Client: The target is an exonuclease domain-containing protein from Aurantimonas, possibly one domain of it: MSTLVFKTETSGLVKFDRPLSDQSQPRMVQLGAVIYDGKRAEAASMCFLIRPDGWTSAEDARKVHSITPRRAELYGIRVKSALACFMDMVRSAGEVIAYNEAFDSAVIDIELLRIKAAPPEWRRPGLRRSCAMVEAGQVANGGKSMKLPAAHLALTGDEYVPTHNGLDDARAAARIWFATCDKRERAA

The starting binder is a 66-residue minibinder: DEDREEFKEFQKLNDKFYKLTQKIKKKFKKKGIDDDDFQNKLQMLYAASRYDDKAWEEIMKILEKM

Predicted starting complex, target first:
């Protein structure tokens, strides 16, 4: 079973008490994704800055992802193009993982609503979805969630310093996820 | 138009979720929950509403008893 792991960087926080179509919702600034084959070998990856369309990141979000409006404008690609590449990878996956999966999936959904798309692969029957943050917390922290570096240390034994590069963070989330799955298999 | 029908269903799901968040917001407004905790709870509901029918049903049972 192929495993897709992804990470978004955003212009702000999702407001879950407002419609996801609401104009106050954040925009995706970067999309990183990596797919692993059934033997956990990395098979493909993507990492795209997203070109702004009249929006900018809040100062607090920029402190986290460090992506300037100029850099996003110069090197970003159209959101439709990034989503098309992402959805091609989703077609190949049996499961989709993110460290904070509900948040990152909501960011994808916000962008899909803006471009008026509903790719069938994104909700196809049989596509498994899991949150590495929740599952790692269950096996390694008494059910309480951990920030990604703490989960990385607890599950893999290695330190991870976040780079705020979506692909690097997706690979770190994948290491946490696979270690979480292995810990569950041993406990069964 | 299968794509148009799928997008309309996507819109309906998001509208349904929004309406639910407003019902929950009214129930929790009197309990003094802080905004960050409320957003985290709604995020968990969003995941359940999209991916886990059993968790969603349990959450709805709890909310109906409130």
């Amino acid at each position: 079973m192929s495993t897709l792991v992804f990470k978004t960087e955003t212009s702000g926080l999702v407001k879950f008490d407002r419609p996801l179509s609401d104009q106050s919702q954040p925009r995706m600034v970067q999309l990183g994704a990596v797919i692993y084959d059934g033997k956990r070998a990395e098979a493909a990856s993507m990492c795209f800055l997203i070109r702004p369309d009249g929006w900018t990141s809040a100062e607090d979000a920029r402190k986290v992802h460090s992506i300037t409006p100029r850099r996003a404008e110069l090197y970003g690609i159209r959101v439709k193009s990034a989503l098309a590449c992402f959805m091609d990878m989703v077609r190949s996956a049996g499961e989709v993982i993110a460290y904070n999966e509900a948040f990152d999936s909501a960011v994808i959904d916000i962008e899909l609503l803006r471009i008026k798309a509903a790719p069938p692969e994104w909700r196809r029957p049989g596509l498994r979805r899991s949150c590495a943050m929740v599952e790692a917390g269950q096996v390694a922290n008494g059910g309480k969630s951990m920030k990604l570096p703490a989960a990385h240390l607890a599950l893999t034994g290695d330190e991870y310093v976040p780079t705020h590069n979506g692909l690097d963070d997706a690979r770190a989330a994948a290491r946490i996820w696979f270690a979480t799955c292995d810990k569950r298999e041993r406990a069964a | 138009d299968e794509d148009r029908e799928e997008f309309k269903e996507f819109q309906k799901l998001n509208d349904k979720f929004y309406k639910l968040t407003q019902k929950i917001k009214k129930k929790f407004k009197k309990k003094g929950i802080d905004d960050d905790d409320f957003q985290n709870k709604l995020q968990m509901l969003y995941a359940a509403s999209r991916y886990d029918d059993k968790a969603w049903e349990e959450i709805m049972k709890i909310l109906e008893k409130m």

Where does it sit?

Consultant: Against the target's loop from V14 to L20, its helix carrying A102, A106, D109, L112 and L113, and the stretch from K116 to R123. All structures and outcomes here are computed predictions, not measurements. Substitutions are always in the binder, and the residues they touch are the target's.

Client: What does F10Q is to F10→Q mean alongside Q39→E + R50→F? In the first helix, F10 packs against D109, L112, L113 and A118. In the second, Q39 hydrogen-bonds to D17 and the F16 backbone. Loop residue R50 pairs with D109.

Consultant: F10→Q + Q39→E + R50→F is predicted to be very harmful, leaving no reliable pose. Losing the ring and putting an acid beside D17 are both plausible causes.

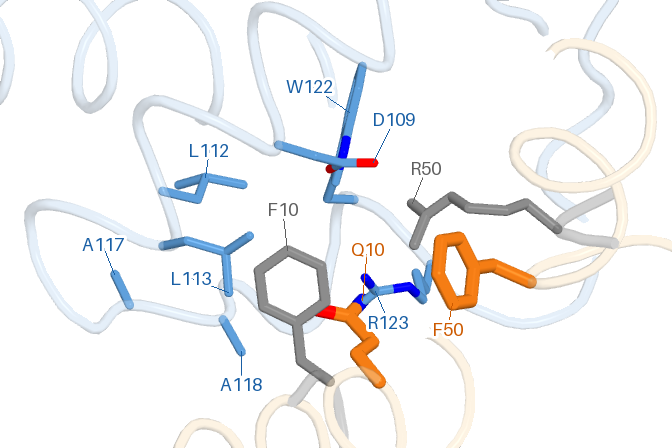
F10→Q and R50→F overlaid on the earlier pose near target D109, L113 and R123, with old side chains gray, new ones orange and target residues blue. Each close-up shows one of several predicted models, with close polar atoms joined by dashes; some don't hold up in repeat predictions, and the text doesn't count them.

Client: And Y18→V + R50→E? Y18, in the first helix, lies against D17, R18 and P19.

Consultant: The modelled interface deteriorates sharply, and the binder's placement becomes uncertain. Valine probably covers less of the loop, while glutamate could repel D109.

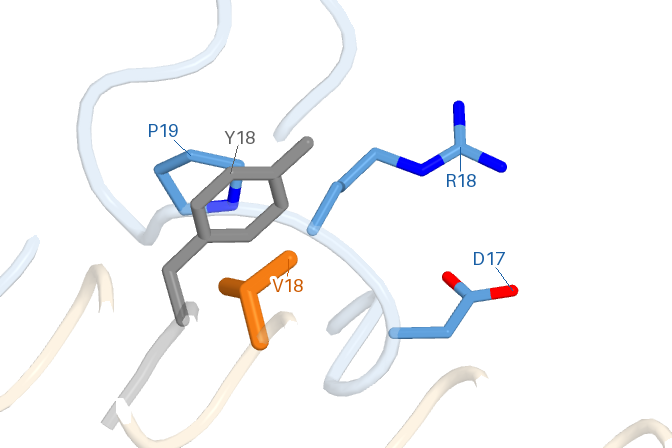
Y18→V beside target D17, R18 and P19.

Client: What about T21→R + R50→Q? T21 only grazes F16 and D17.

Consultant: This is predicted to be very harmful too. No dependable pose emerges, so crowding by arginine cannot be separated from loss of the D109 salt bridge.

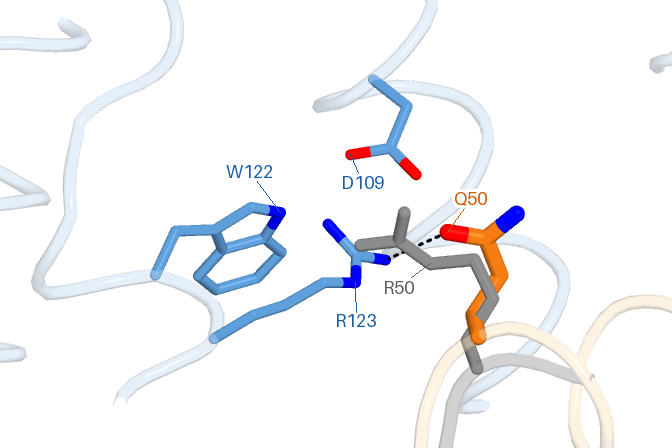
R50→Q near target D109, W122 and R123.

Client: N14→F + Y18→R + L42→F? N14 brushes L20 and L113, and L42, in the second helix, rests on F16 and D17.

Consultant: The modelled interface deteriorates badly, with no settled pose. The added rings may not fit, and arginine would sit near the target's positive R18.

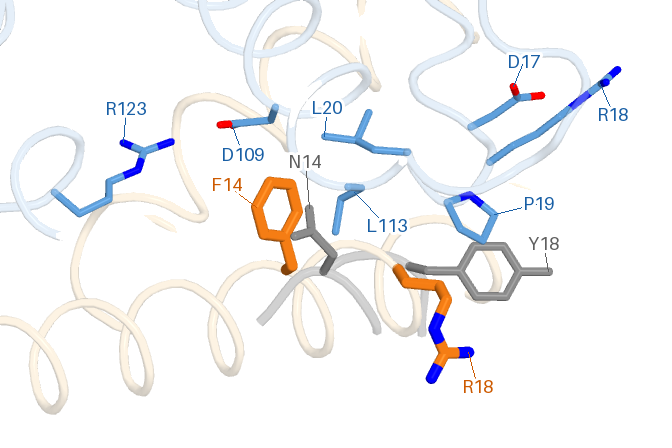
N14→F and Y18→R near target R18, L20 and L113.

Client: How about F7→H + F10→L + T21→V? F7 covers L113, K116, A117 and A118, next to F10.

Consultant: They are predicted to be strongly harmful. H7 loses A118, L10 keeps only L112 and L113, and V21 meets D17, while Y18 and Q22 lose contacts with D17. New hydrogen bonds from N14 do not compensate, perhaps because the hydrophobic patch is less well covered.

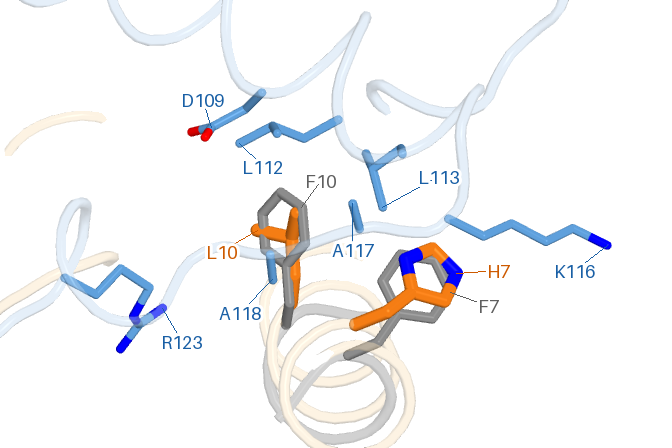
F7→H and F10→L against target L112, L113 and A118.

Client: F10→M + N14→Y + Y46→L? Y46, in the second helix, contacts F16, L20 and A106 and hydrogen-bonds to D109.

Consultant: The modelled interface deteriorates severely, and no convincing pose remains. Leucine cannot make that hydrogen bond, and methionine lacks a flat face; either may matter.

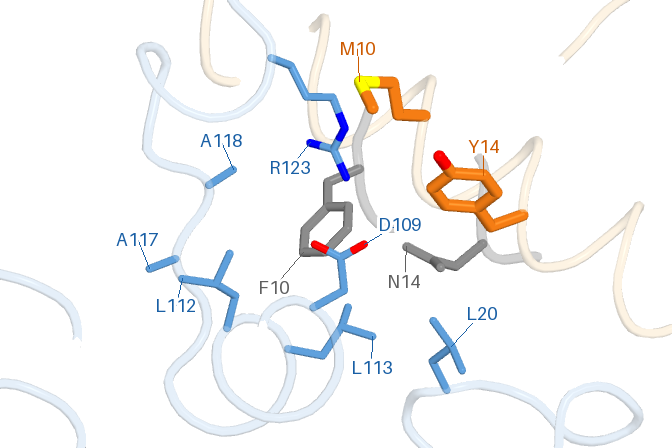
F10→M and N14→Y overlaid on the earlier pose near target L20, D109 and L113.

Client: E6→M + F10→I + L42→Q? E6 lightly touches A118 and P120.

Consultant: The combination is predicted to be very harmful, with no clear placement. Branched isoleucine may fill the ring's space poorly, and glutamine is a more polar partner for F16.

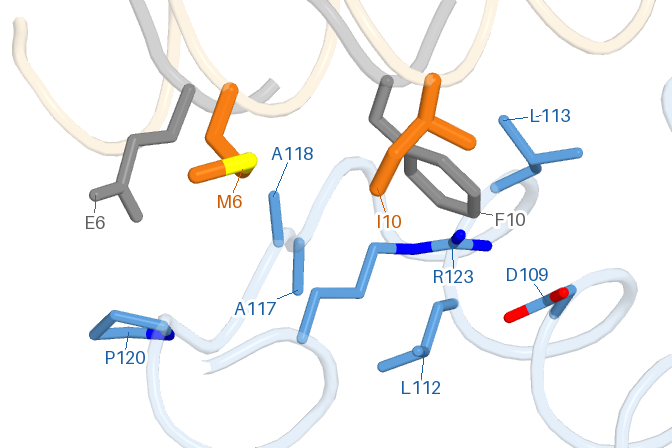
E6→M and F10→I near target L112, A118 and P120.

Client: And F10→R + Q39→M, replacing the ring on L112 and the amide at D17?

Consultant: Here the modelled interface deteriorates greatly, leaving the pose unresolved. Arginine would bring charge onto a greasy patch, and methionine cannot reproduce Q39's hydrogen bonds.

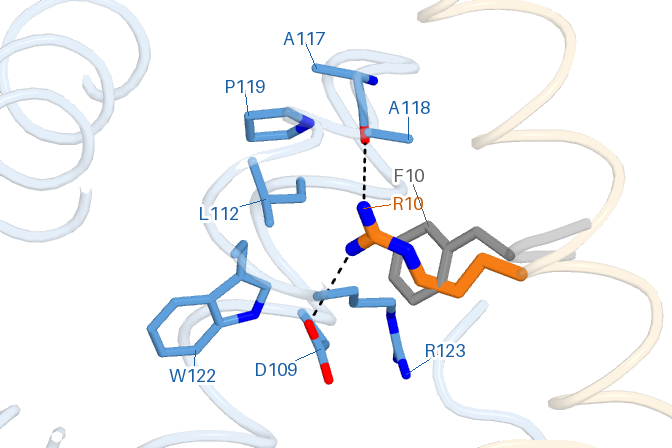
F10→R near target D109, L112 and R123.

Client: Q11→W + F17→L + K25→N? In the first helix, Q11 skims L113, F17 skims F16, and K25 forms a salt bridge with D17.

Consultant: These are predicted to be highly harmful, with no trustworthy pose. Losing the charge pair is one candidate cause, and tryptophan's bulk is another.

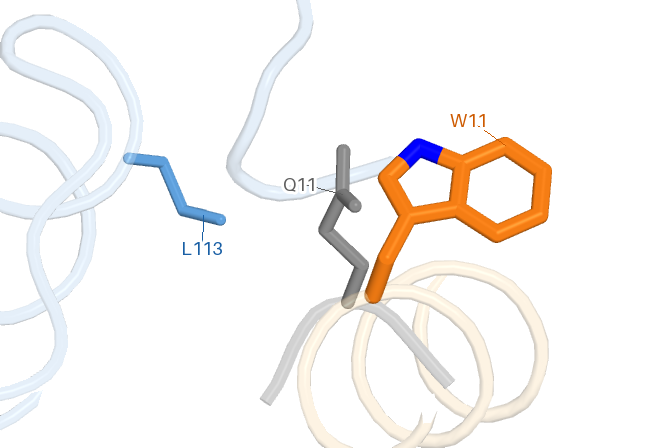
Q11→W overlaid on the earlier pose beside target L113.

Client: F38→L + Q43→K + S49→F, all in the second helix? F38 grazes D17 and S49 has no lasting contact. Q43 touches F16, A102 and F103 and hydrogen-bonds to N100.

Consultant: The modelled interface improves, making this the best design so far. K43 keeps F16, A102 and the N100 bond but loses F103, while L38 and F49 make no stable target contact. The contacts do not explain the gain.

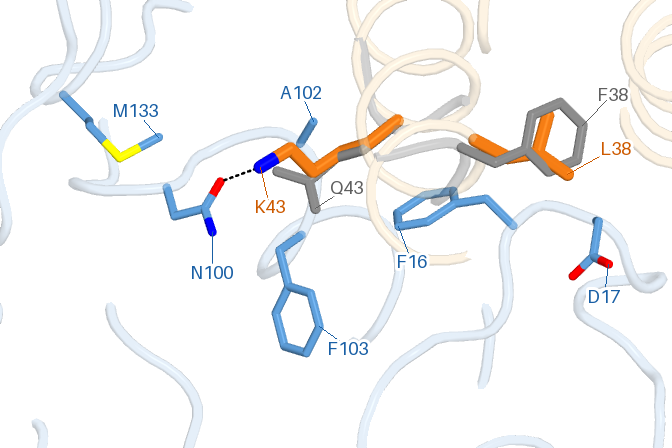
F38→L and Q43→K near target F16, D17, N100 and A102.

Client: From there, R50→N + Y51→F? R50 now pairs with E101, near the like-charged R129. Y51 hydrogen-bonds to D109 and W122 and lies against R123 and R129.

Consultant: The pair is predicted to be harmless but no advance, so it is not kept. N50 only brushes R123 and R129, and F51 rests on R123. This loop's salt bridge and hydrogen bonds seem dispensable here.

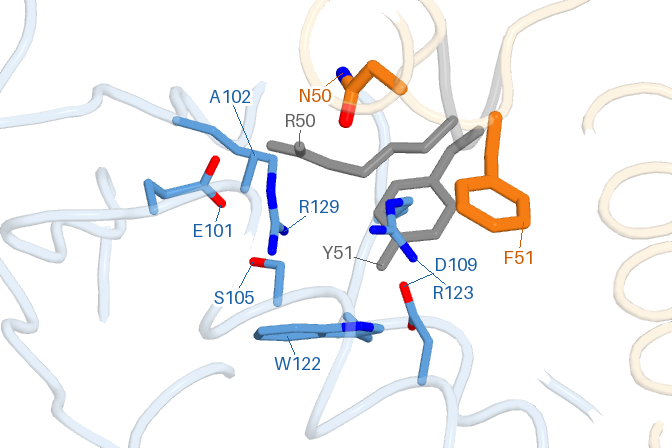
R50→N and Y51→F near target E101, D109, R123 and R129.

Client: K43→W + Y46→L? Both old side chains touch F16 and A102, with hydrogen bonds to N100 and D109 respectively.

Consultant: The modelled interface deteriorates steeply. W43 reaches F16 and L20 but loses N100, L46 loses steady contact, and K25 and Q39 give up their bonds to D17. Leucine may be too short to span tyrosine's site, though tryptophan could also be responsible.

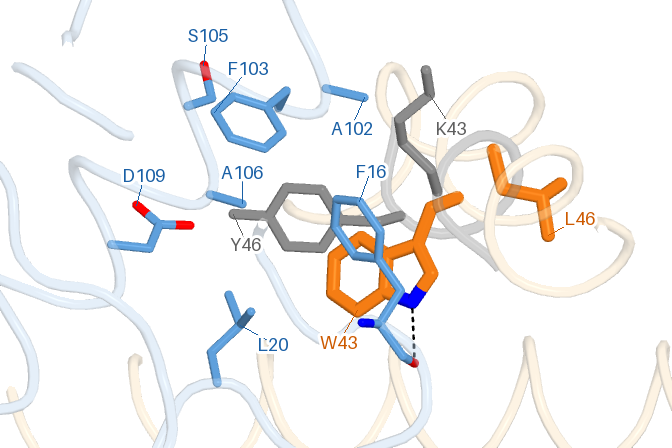
K43→W and Y46→L near target F16, L20 and D109.

Client: F10→V + N14→T + A47→D? A47 just reaches A102, and F10 still covers L112 and L113.

Consultant: This variant is predicted to be harmful. V10 trades that patch for R123, T14 grazes L113, and D47 meets A102 close to the acidic E101. Lost packing and repulsion probably contribute.

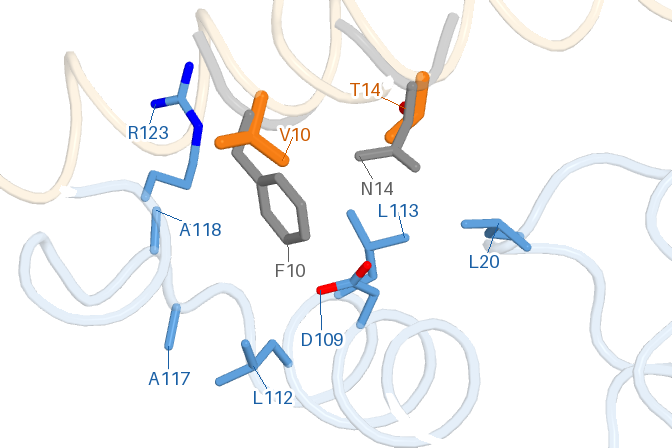
F10→V and N14→T near target L112, L113 and R123.

Client: Q11→E + W56→I? Q11 skims L113, and W56, in the third helix, has no regular target contact.

Consultant: Together they are predicted to be helpful, giving the best design so far. E11 still skims L113 and I56 stays off the target, so the cause is unclear and may lie within the binder.

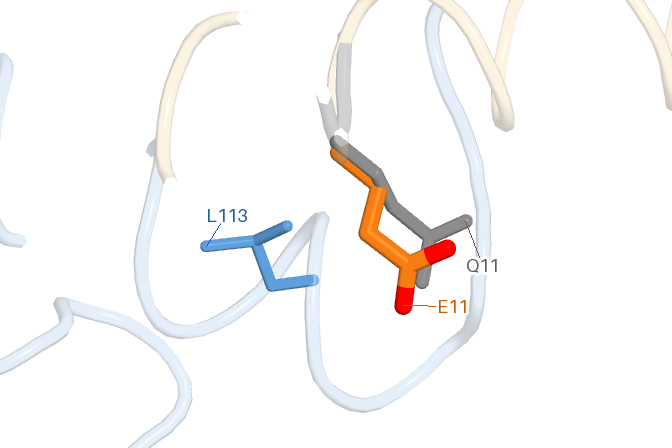
Q11→E beside target L113.

Client: On that design, F10→Q + A47→L? F10 now touches R123 as well as its usual patch, and A47 brushes A102.

Consultant: The modelled interface deteriorates markedly. Q10 holds only R123, with a hydrogen bond, L47 grazes E101 and A102, and R50 switches from E101 to D109. A polar contact seems a poor replacement for the ring's packing.

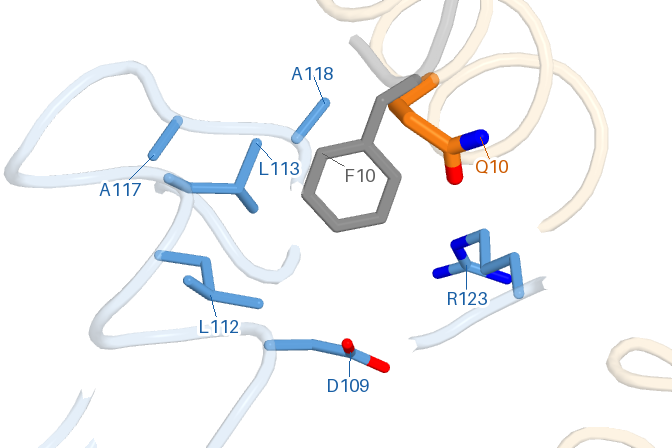
F10→Q near target L112, L113 and R123.

Client: E6→M + N14→A + R50→N? E6 now pairs with R123, and N14 brushes L20 and L113. R50 pairs with E101 and hydrogen-bonds to S105, close to R129.

Consultant: The modelled interface improves, and this becomes the best design so far. M6 settles on P120, A14 has no steady contact, and N50 hydrogen-bonds to R123. Nonpolar packing and relief of repulsion from R129 may outweigh the lost salt bridges, but no single substitution can take the credit.

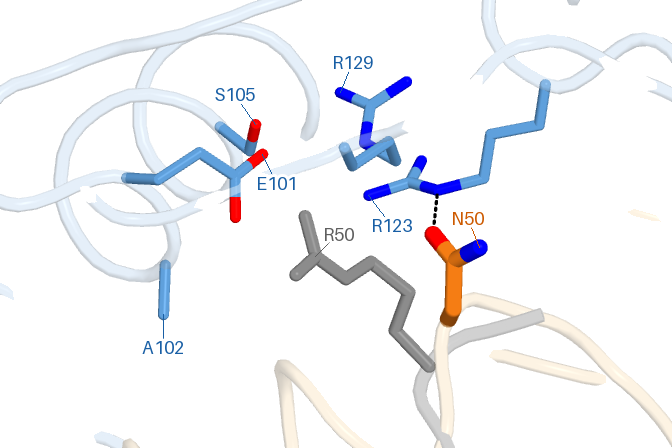
R50→N near target E101, S105, R123 and R129.

Client: F17→E + L42→F + K43→L? F17 skims F16, L42 rests on F16 and D17, and K43 touches F16 and bonds to N100.

Consultant: They are predicted to be very harmful. The binder shifts: E17 pairs with R123 but sits near D109, F42 and L43 lose steady contact, and Q22 and K25 release D17. The hold on the F16 loop appears to weaken.

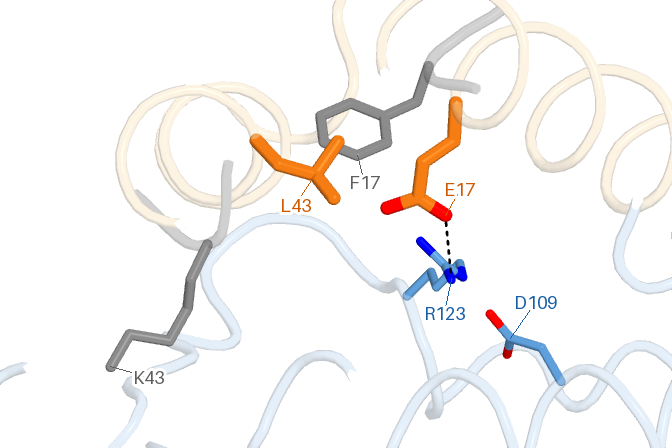
F17→E and K43→L near target D109 and R123, with the old binder overlaid on the new pose.

Client: Which design is best overall?

Consultant: The one combining E6→M + Q11→E + N14→A + F38→L + Q43→K + S49→F + R50→N + W56→I. Its modelled interface is confident and greatly improved over the start.

Its sequence is: DEDREMFKEFEKLADKFYKLTQKIKKKFKKKGIDDDDLQNKLKMLYAAFNYDDKAIEEIMKILEKM

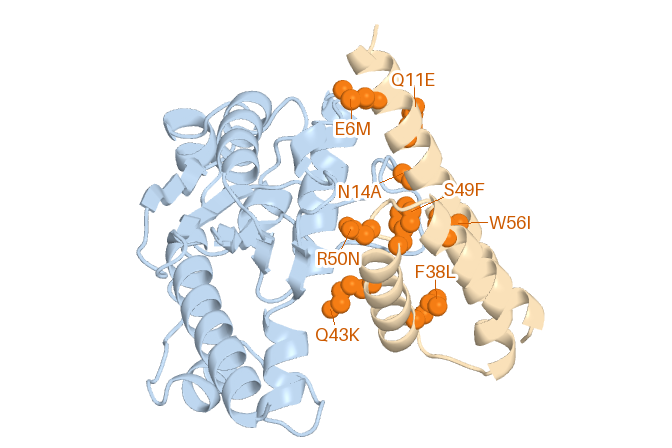
The final complex, with the target pale blue, the binder pale orange and substituted side chains as orange spheres.

Client: So what does this target want?

Consultant: The predictions favor phenylalanines at binder positions 7 and 10 over the target's L112, L113 and A118, with methionine at 6 on P120. Around target F16 and D17, they favor Y18 and L42 for packing, Q22 and Q39 for hydrogen bonds, and K25 for a salt bridge. Binder Y46 spans target F16, L20 and A106 while bonding to D109, and position 43 suits lysine or glutamine, both able to bond to N100. Position 50 need not be charged.

They disfavor replacing binder F10 or Y46, putting phenylalanine at 42 or a hydrophobic side chain at 43, and giving up the polar contacts with target D17. Since substitutions always come in groups, each of these preferences is an inference.